The target is a restriction system protein Mrr-like N-terminal domain-containing protein from Actinomycetota.

Target sequence, possibly a single domain: MSRRDLVHILDALWTASGGRPNVGMSVSDLDIAIGRGRRDMRTPLNLQSLNEDGRAAPLPDGTWALTPAGIDWLKQDRELSDR

Starting antibody Fv, numbered sequentially along each chain: VH: QVQLVQSGAEVKKPGSSVKVSCKASGGIFSDYQFNWVRQAPGQGLEWMGGIIIGEDRTNYAQKFQGRVTITADKSTSTAYMELSSLRSEDTAVYYCARHKIPDEPNDEDEEVWGQGTTVTVSS VL: QSVLTQPPSASGTPGQRVTISCSGSSSNIGNTDVNWYQQLPGTAPKLLIYDDNKRPSGVPDRFSGSKSGTSASLAISGLQSEDEADYYCAAIDLSLVAGVFGGGIKLTVL

Backbone model:
Amino acid sequence: MSRRDLVHILDALWTASGGRPNVGMSVSDLDIAIGRGRRDMRTPLNLQSLNEDGRAAPLPDGTWALTPAGIDWLKQDRELSDR
Amino acid sequence: QVQLVQSGAEVKKPGSSVKVSCKASGGIFSDYQFNWVRQAPGQGLEWMGGIIIGEDRTNYAQKFQGRVTITADKSTSTAYMELSSLRSEDTAVYYCARHKIPDEPNDEDEEVWGQGTTVTVSS
Amino acid sequence: QSVLTQPPSASGTPGQRVTISCSGSSSNIGNTDVNWYQQLPGTAPKLLIYDDNKRPSGVPDRFSGSKSGTSASLAISGLQSEDEADYYCAAIDLSLVAGVFGGGIKLTVL
Repeated sequence: MSRRDLVHILDALWTASGGRPNVGMSVSDLDIAIGRGRRDMRTPLNLQSLNEDGRAAPLPDGTWALTPAGIDWLKQDRELSDR
Repeated sequence: QVQLVQSGAEVKKPGSSVKVSCKASGGIFSDYQFNWVRQAPGQGLEWMGGIIIGEDRTNYAQKFQGRVTITADKSTSTAYMELSSLRSEDTAVYYCARHKIPDEPNDEDEEVWGQGTTVTVSS
Repeated sequence: QSVLTQPPSASGTPGQRVTISCSGSSSNIGNTDVNWYQQLPGTAPKLLIYDDNKRPSGVPDRFSGSKSGTSASLAISGLQSEDEADYYCAAIDLSLVAGVFGGGIKLTVL
């Protein structure tokens, strides 16, 4: 699993939420946003990894959202990339 | 013509293992996900697990976790499913299905199924 | 006890429209795409609908799929005798992190 794929998911969640925690996105819409194919297990597995790292979490309605820790991590990643 | 050709029918004793092969023709093997689905006599389809070839990444249904192993051999373009500790309830037709991972959201999905492999578990 | 629920059977007469249902949850149909498979007697399943409502090349336009909330439907218009088959809905379940199927529905053409 590549770091670029995980960052791509976090970026898409950020775009959908305006950088706010607990604003969910369906996995169907997430796959469209990151250019993944349908019926592709990569995104569910990558979301599981992001959840284990505390950067994304499922909401009660089955959508996925950034956590505060995920937001902070992405801000740091973007700052390093701008250098 | 793209085909998935599976290994032949097998008769197995309880407690043994079976390994079913699924040879793919056509396309770049690393572009595919393979899924294994079984169907007991008179019953519905049951997803067992799959492998994302390019990532060498497997995923199993919880029911089969610990008994199923899915592998692939890139040199022969062949996917494998091995089921251990067989019991009579494992008597089924075992299918492989190949799913091309689309490059874009609007690409037509491509999915091909093998002919099925009958596994009979009896004493 | 399939994760996705389908009625066990349905029937219709040639020329009619039938609708086949599939019920799931927010962990699958509500947030992931639905596929439909046709299985003719003695054959492997064939992909009939993907991404909720799209048809692969070679599938007639009298087959259509739709989704509302956590439920999905397959409609068959202009029913023909060769449509007599088993029909399965399928999706990825996000809680199980696994593929899931409905129990299948046997369609009889009278």

Every statement about binding here comes from a prediction, and the structures are likewise computed rather than measured.

Round 1 mutates H:Ile52 to Glu and H:Arg57 to Asn in CDR-H2 (H: and L: mark the binder's heavy and light chains; target residues have no prefix). The variant scores far below the starting design, which stays the baseline, meaning the best design so far. H:Ile52 originally rests against Met41 and Arg42, while H:Arg57 touches Leu45 and hydrogen-bonds to Asn46. The variant cannot be placed reliably on the target. A charge beside Met41 may be costly, but neither mutation is tested alone.

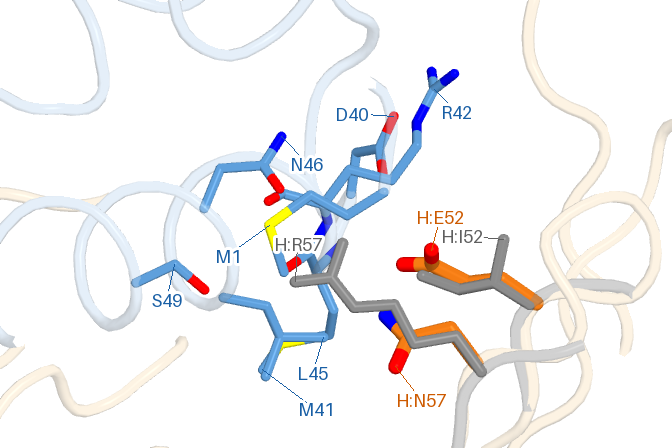
H:Ile52 to Glu and H:Arg57 to Asn, overlaid on the earlier pose near Met41, Arg42, Leu45 and Asn46, with old side chains gray, new ones orange and target residues blue. Here and below, any dashes link polar atoms that lie close in one sampled model; a bond that most other predictions lack is treated as absent in the text.

Round 2 combines H:Arg57 to Met with L:Val97 to Gly in CDR-L3 and ranks far worse than the baseline. No dependable bound structure emerges. Glycine removes the side chain that covers Pro44 and Leu45 and may loosen the loop, though the heavy-chain mutation could also contribute.

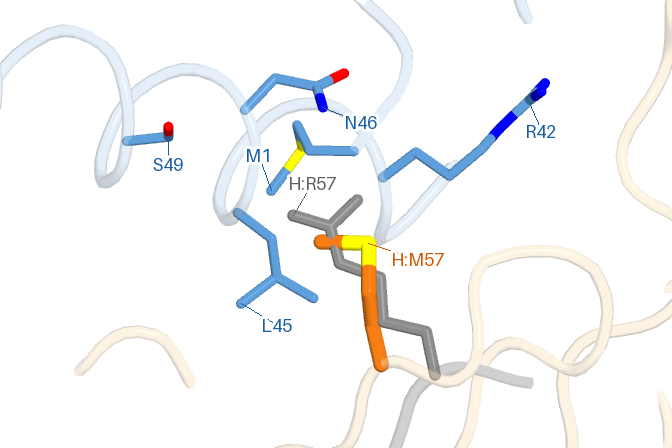
H:Arg57 to Met beside Met1, Leu45 and Asn46.

Round 3 pairs H:Arg57 to Met with H:Ile101 to Asn in CDR-H3 and scores about level with the baseline. Methionine loses the Asn46 hydrogen bond but touches Met1 and Leu45, and asparagine keeps isoleucine's contact with Arg42. Since H:Met57 is tolerated here, the glycine is the likelier cause of the drop in round 2.

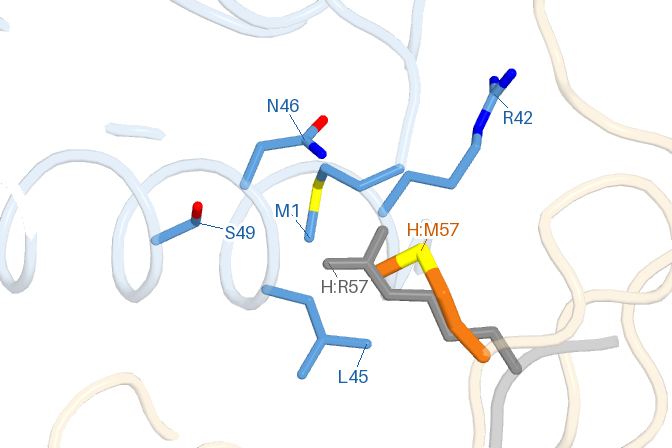
H:Arg57 to Met with Met1, Arg42 and Leu45.

In round 4, H:Arg57 to Thr and H:Ile101 to Leu give a better predicted binder, and both enter the baseline. Threonine gives up the Asn46 bond and only grazes Leu45, while leucine lies against Asp40 as well as Arg42. That broader fit may help, although the gain belongs to the pair.

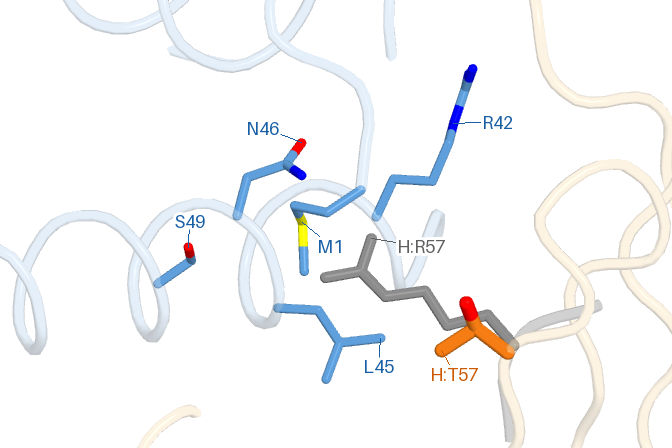
H:Arg57 to Thr near Leu45 and Asn46.

Round 5 changes H:Gln33 to Ile in CDR-H1, and the design scores far below the baseline. Glutamine lies against Met41 and hydrogen-bonds to the backbone of Arg39 and Met41; isoleucine only brushes Arg39 and Asp40. This site appears to need a polar group with enough reach to meet the target's main chain.

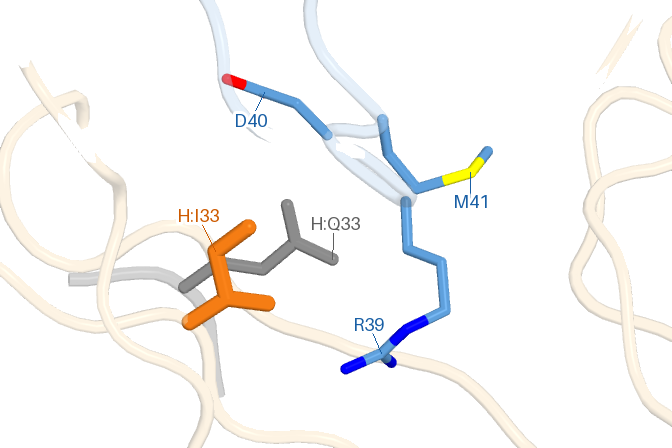
H:Gln33 to Ile with Arg39, Asp40 and Met41.

Round 6, with L:Thr32 to His in CDR-L1 and L:Ile92 to Met in CDR-L3, ranks worse. Histidine preserves the Val27 contact, but methionine touches only Met41, where isoleucine also meets Arg39 and Pro44. A branched side chain may fill this space better, though the histidine's effect is not separated.

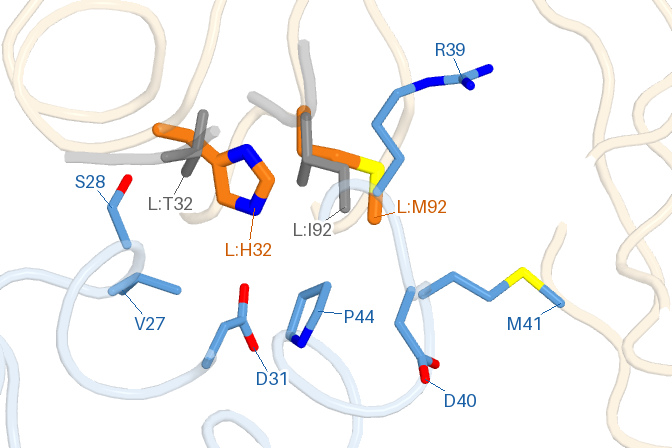
L:Ile92 to Met and L:Thr32 to His near Val27, Arg39, Met41 and Pro44.

Round 7 takes H:Asn59 to Arg in CDR-H2, scores above the baseline and is carried forward. Asparagine hardly reaches Met41, whereas arginine settles against it, probably using the hydrocarbon stretch of its longer side chain. The gain comes despite losing the H:Gln33 bond to Arg39 and a salt bridge between H:Asp109 and Arg38.

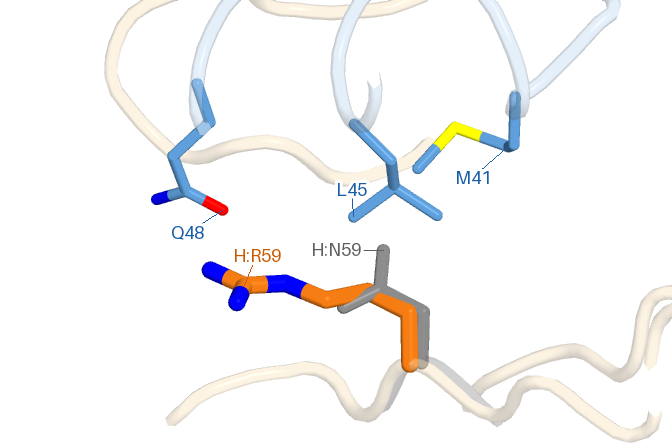
H:Asn59 to Arg beside Met41, Leu45 and Gln48.

In round 8, H:Asp107 to Thr in CDR-H3 leaves the ranking essentially unchanged and is not kept. Both residues hydrogen-bond to Arg38 through their own backbone, which would explain why the side chain matters little.

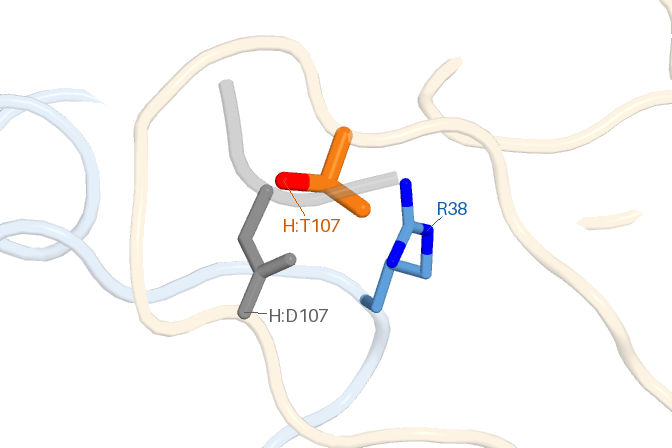
H:Asp107 to Thr next to Arg38.

Round 9 mutates L:Asp33 to Phe in CDR-L1, yielding a better predicted binder that becomes the baseline. Aspartate hydrogen-bonds to Ser28 but sits near the similarly negative Asp31. Phenylalanine instead spreads over Ser28, Asp31, Ile32 and Gly37. Relieved repulsion and wider packing seem to outweigh the lost hydrogen bonds.

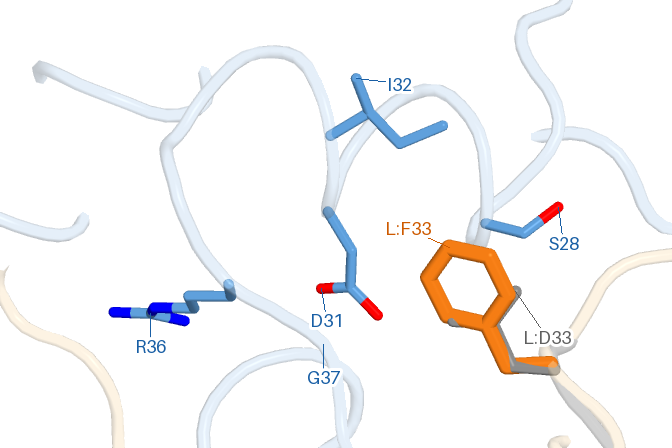
L:Asp33 to Phe with Ser28, Asp31, Ile32 and Gly37.

Round 10 makes the framework mutation L:Tyr50 to Phe and scores on a par with the baseline, which stands. Either ring lies against Arg38, so the hydroxyl looks dispensable.

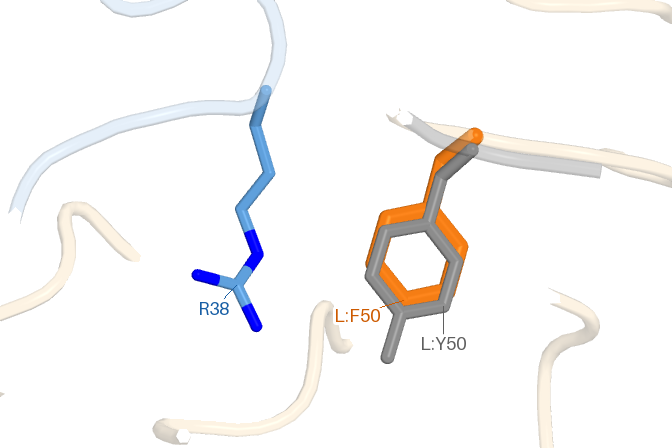
L:Tyr50 to Phe beside Arg38.

Round 11 changes L:Asn31 to Gly and L:Phe33 to Trp, both in CDR-L1, and ranks far worse. Glycine retains the main-chain hydrogen bonds with Val27 and Ser28 but loses asparagine's packing against Ser26 and Gly62 and its bond to the Asp61 backbone. Tryptophan keeps phenylalanine's contacts, adding Arg38 and a hydrogen bond to Asp31. The lost contacts and added flexibility point toward glycine, but the bulkier ring cannot be cleared.

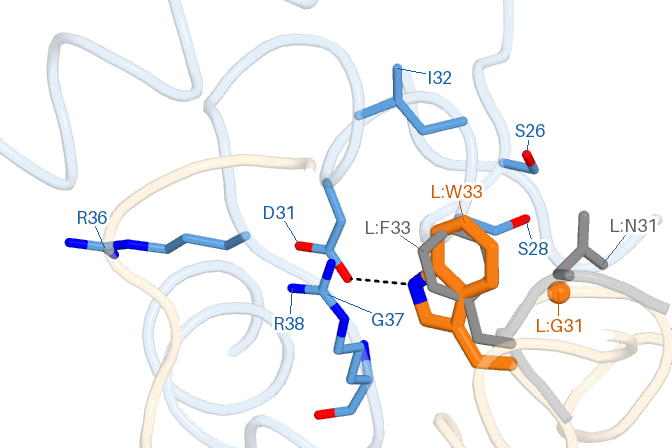
L:Phe33 to Trp and L:Asn31 to Gly near Ser26, Ser28, Asp31 and Arg38.

With H:Leu101 to Phe and L:Asn31 to Thr, round 12 produces a poorer predicted binder. Phenylalanine stays on Asp40 but trades Arg42 for Gly37. Threonine keeps the main-chain pairing and bonds to the backbone of Val27 and Gly62, while letting go of Ser26 and Asp61. Contacts are exchanged at both sites, and they do not reveal which exchange hurts.

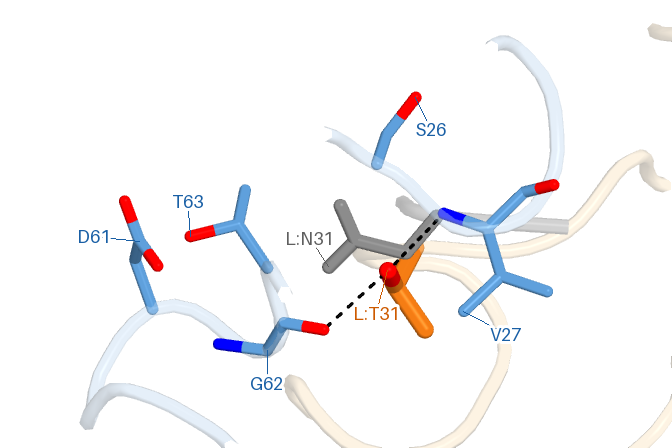
L:Asn31 to Thr with Ser26, Val27, Asp61 and Gly62.

Round 13, L:Val97 to Ile, ranks about equal to the baseline and is not adopted. The larger side chain extends from Pro44 to Leu45 and Gln48, but this extra coverage brings no evident benefit.

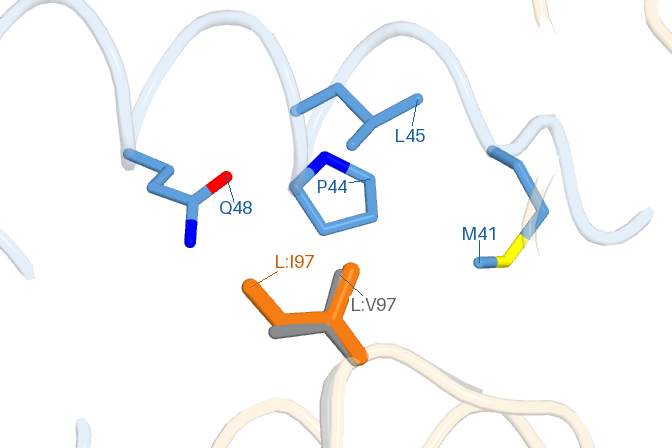
L:Val97 to Ile beside Pro44, Leu45 and Gln48.

Round 14 shortens L:Leu94 to Val in CDR-L3 and scores much like the baseline, so leucine stays. Valine holds the Val27 contact and adds Trp64, suggesting that either aliphatic residue suits this patch.

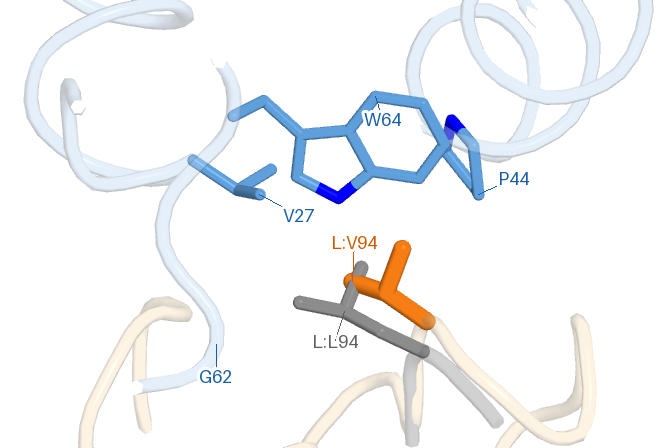
L:Leu94 to Val near Val27 and Trp64.

In round 15, H:Asn35 to His in CDR-H1 and L:Ile92 to Leu make neither a better nor a poorer predicted binder, and the baseline holds. Histidine just reaches Arg39, where asparagine has no stable contact. Leucine preserves the packing against Arg39, Met41 and Pro44, unlike the methionine of round 6, which fits a preference for branched side chains here.

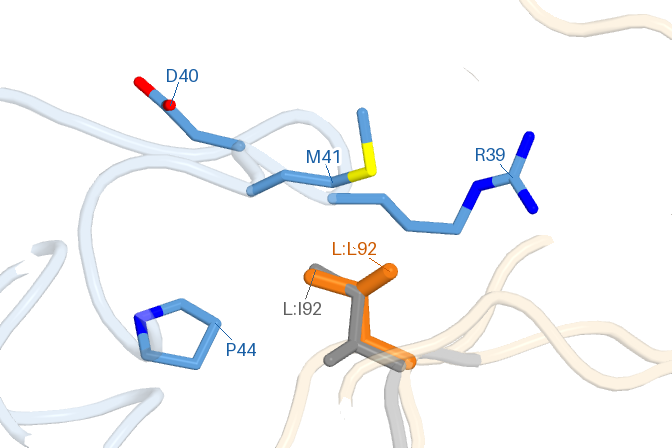
L:Ile92 to Leu with Arg39, Met41 and Pro44.

Round 16 mutates L:Asp51 to Ile in CDR-L2 and ranks alongside the baseline without replacing it. Aspartate touches Gly37 and Arg38 and bonds to the Arg38 backbone; isoleucine keeps only Gly37. New contacts elsewhere, including H:Pro105 against Gly35, may offset the loss.

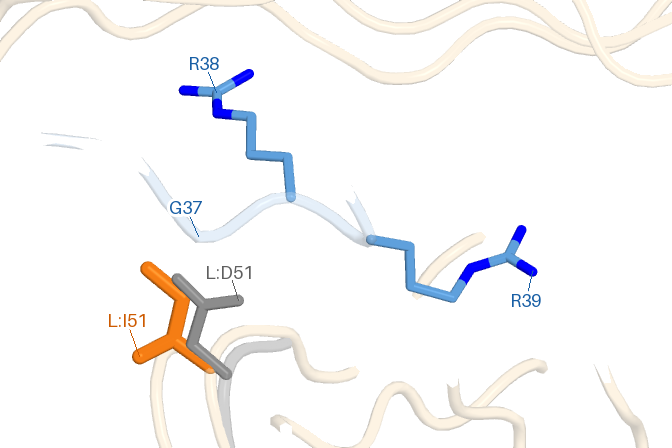
L:Asp51 to Ile near Gly37, Arg38 and Arg39.

Round 17 changes H:Asn106 to Glu in CDR-H3, scores about the same and is left aside. Asparagine only skims Arg38, and glutamate makes no lasting target contact, so the added charge apparently finds no partner.

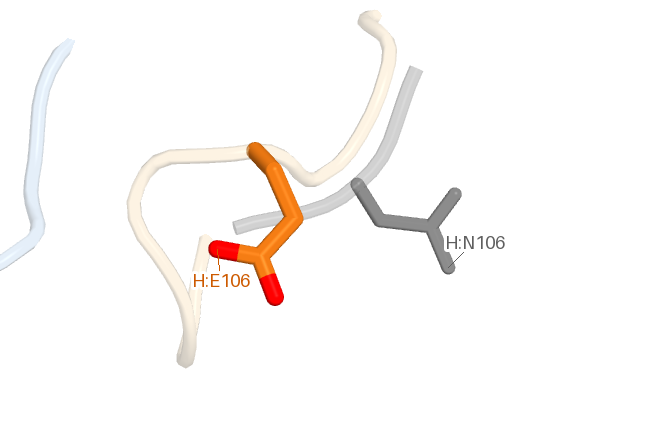
H:Asn106 to Glu, with no target residue near enough to draw.

Round 18 combines H:Glu55 to Arg in CDR-H2 with L:Ala90 to Gly in CDR-L3 and scores below the baseline. Arginine removes a like-charge pairing with Asp5, but leaves Arg42 for contact with Met1 and a hydrogen bond to Asn46. Glycine loses alanine's faint touch on Arg39. The H:Arg59 contact with Met41 and the L:Tyr37 hydrogen bond to Arg39 also disappear. These indirect losses may explain the drop, and either mutation could cause them.

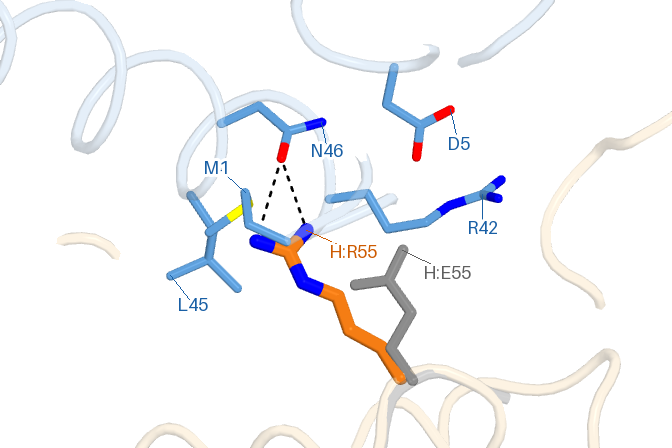
H:Glu55 to Arg with Met1, Asp5, Arg42 and Asn46.

The best design overall is the baseline set in round 9. It carries H:Arg57 to Thr, H:Asn59 to Arg, H:Ile101 to Leu and L:Asp33 to Phe, ranks far better than the start, and has a confidently predicted interface.

Its sequence: VH: QVQLVQSGAEVKKPGSSVKVSCKASGGIFSDYQFNWVRQAPGQGLEWMGGIIIGEDTTRYAQKFQGRVTITADKSTSTAYMELSSLRSEDTAVYYCARHKLPDEPNDEDEEVWGQGTTVTVSS VL: QSVLTQPPSASGTPGQRVTISCSGSSSNIGNTFVNWYQQLPGTAPKLLIYDDNKRPSGVPDRFSGSKSGTSASLAISGLQSEDEADYYCAAIDLSLVAGVFGGGIKLTVL

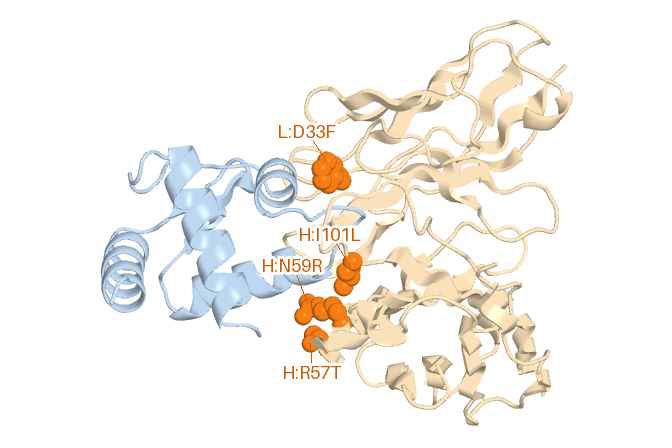
The whole final complex, with the target pale blue, the binder pale orange and side chains that differ from the start as orange spheres.

The predictions favor a binder that hydrogen-bonds to this target's backbone and packs closely over two regions, Gly37 to Pro44 and Ser26 to Ile32. Around Met41, single mutations support polar glutamine at H:33 and long-reaching arginine at H:59. Evidence from paired mutations, which is less certain, supports branched aliphatic residues nearby: isoleucine at H:52, leucine at H:101, isoleucine or leucine at L:92, and valine or isoleucine at L:97. H:His99 and an aromatic ring at L:50 meet Arg38, and L:Tyr37 bonds to Arg39. In the second region, the predictions favor phenylalanine over an acid at L:33, probably asparagine at L:31, and leucine or valine at L:94.

They disfavor exchanging the backbone-bonding H:Gln33 for isoleucine. Glycine at L:31, L:90 or L:97, glutamate at H:52, arginine at H:55, methionine at L:92 and phenylalanine at H:101 also appear in poorer predicted binders, though always with a second mutation. Extra contacts at L:94 and L:97, and the charge changes tried at H:106, H:107 and L:51, bring no predicted gain.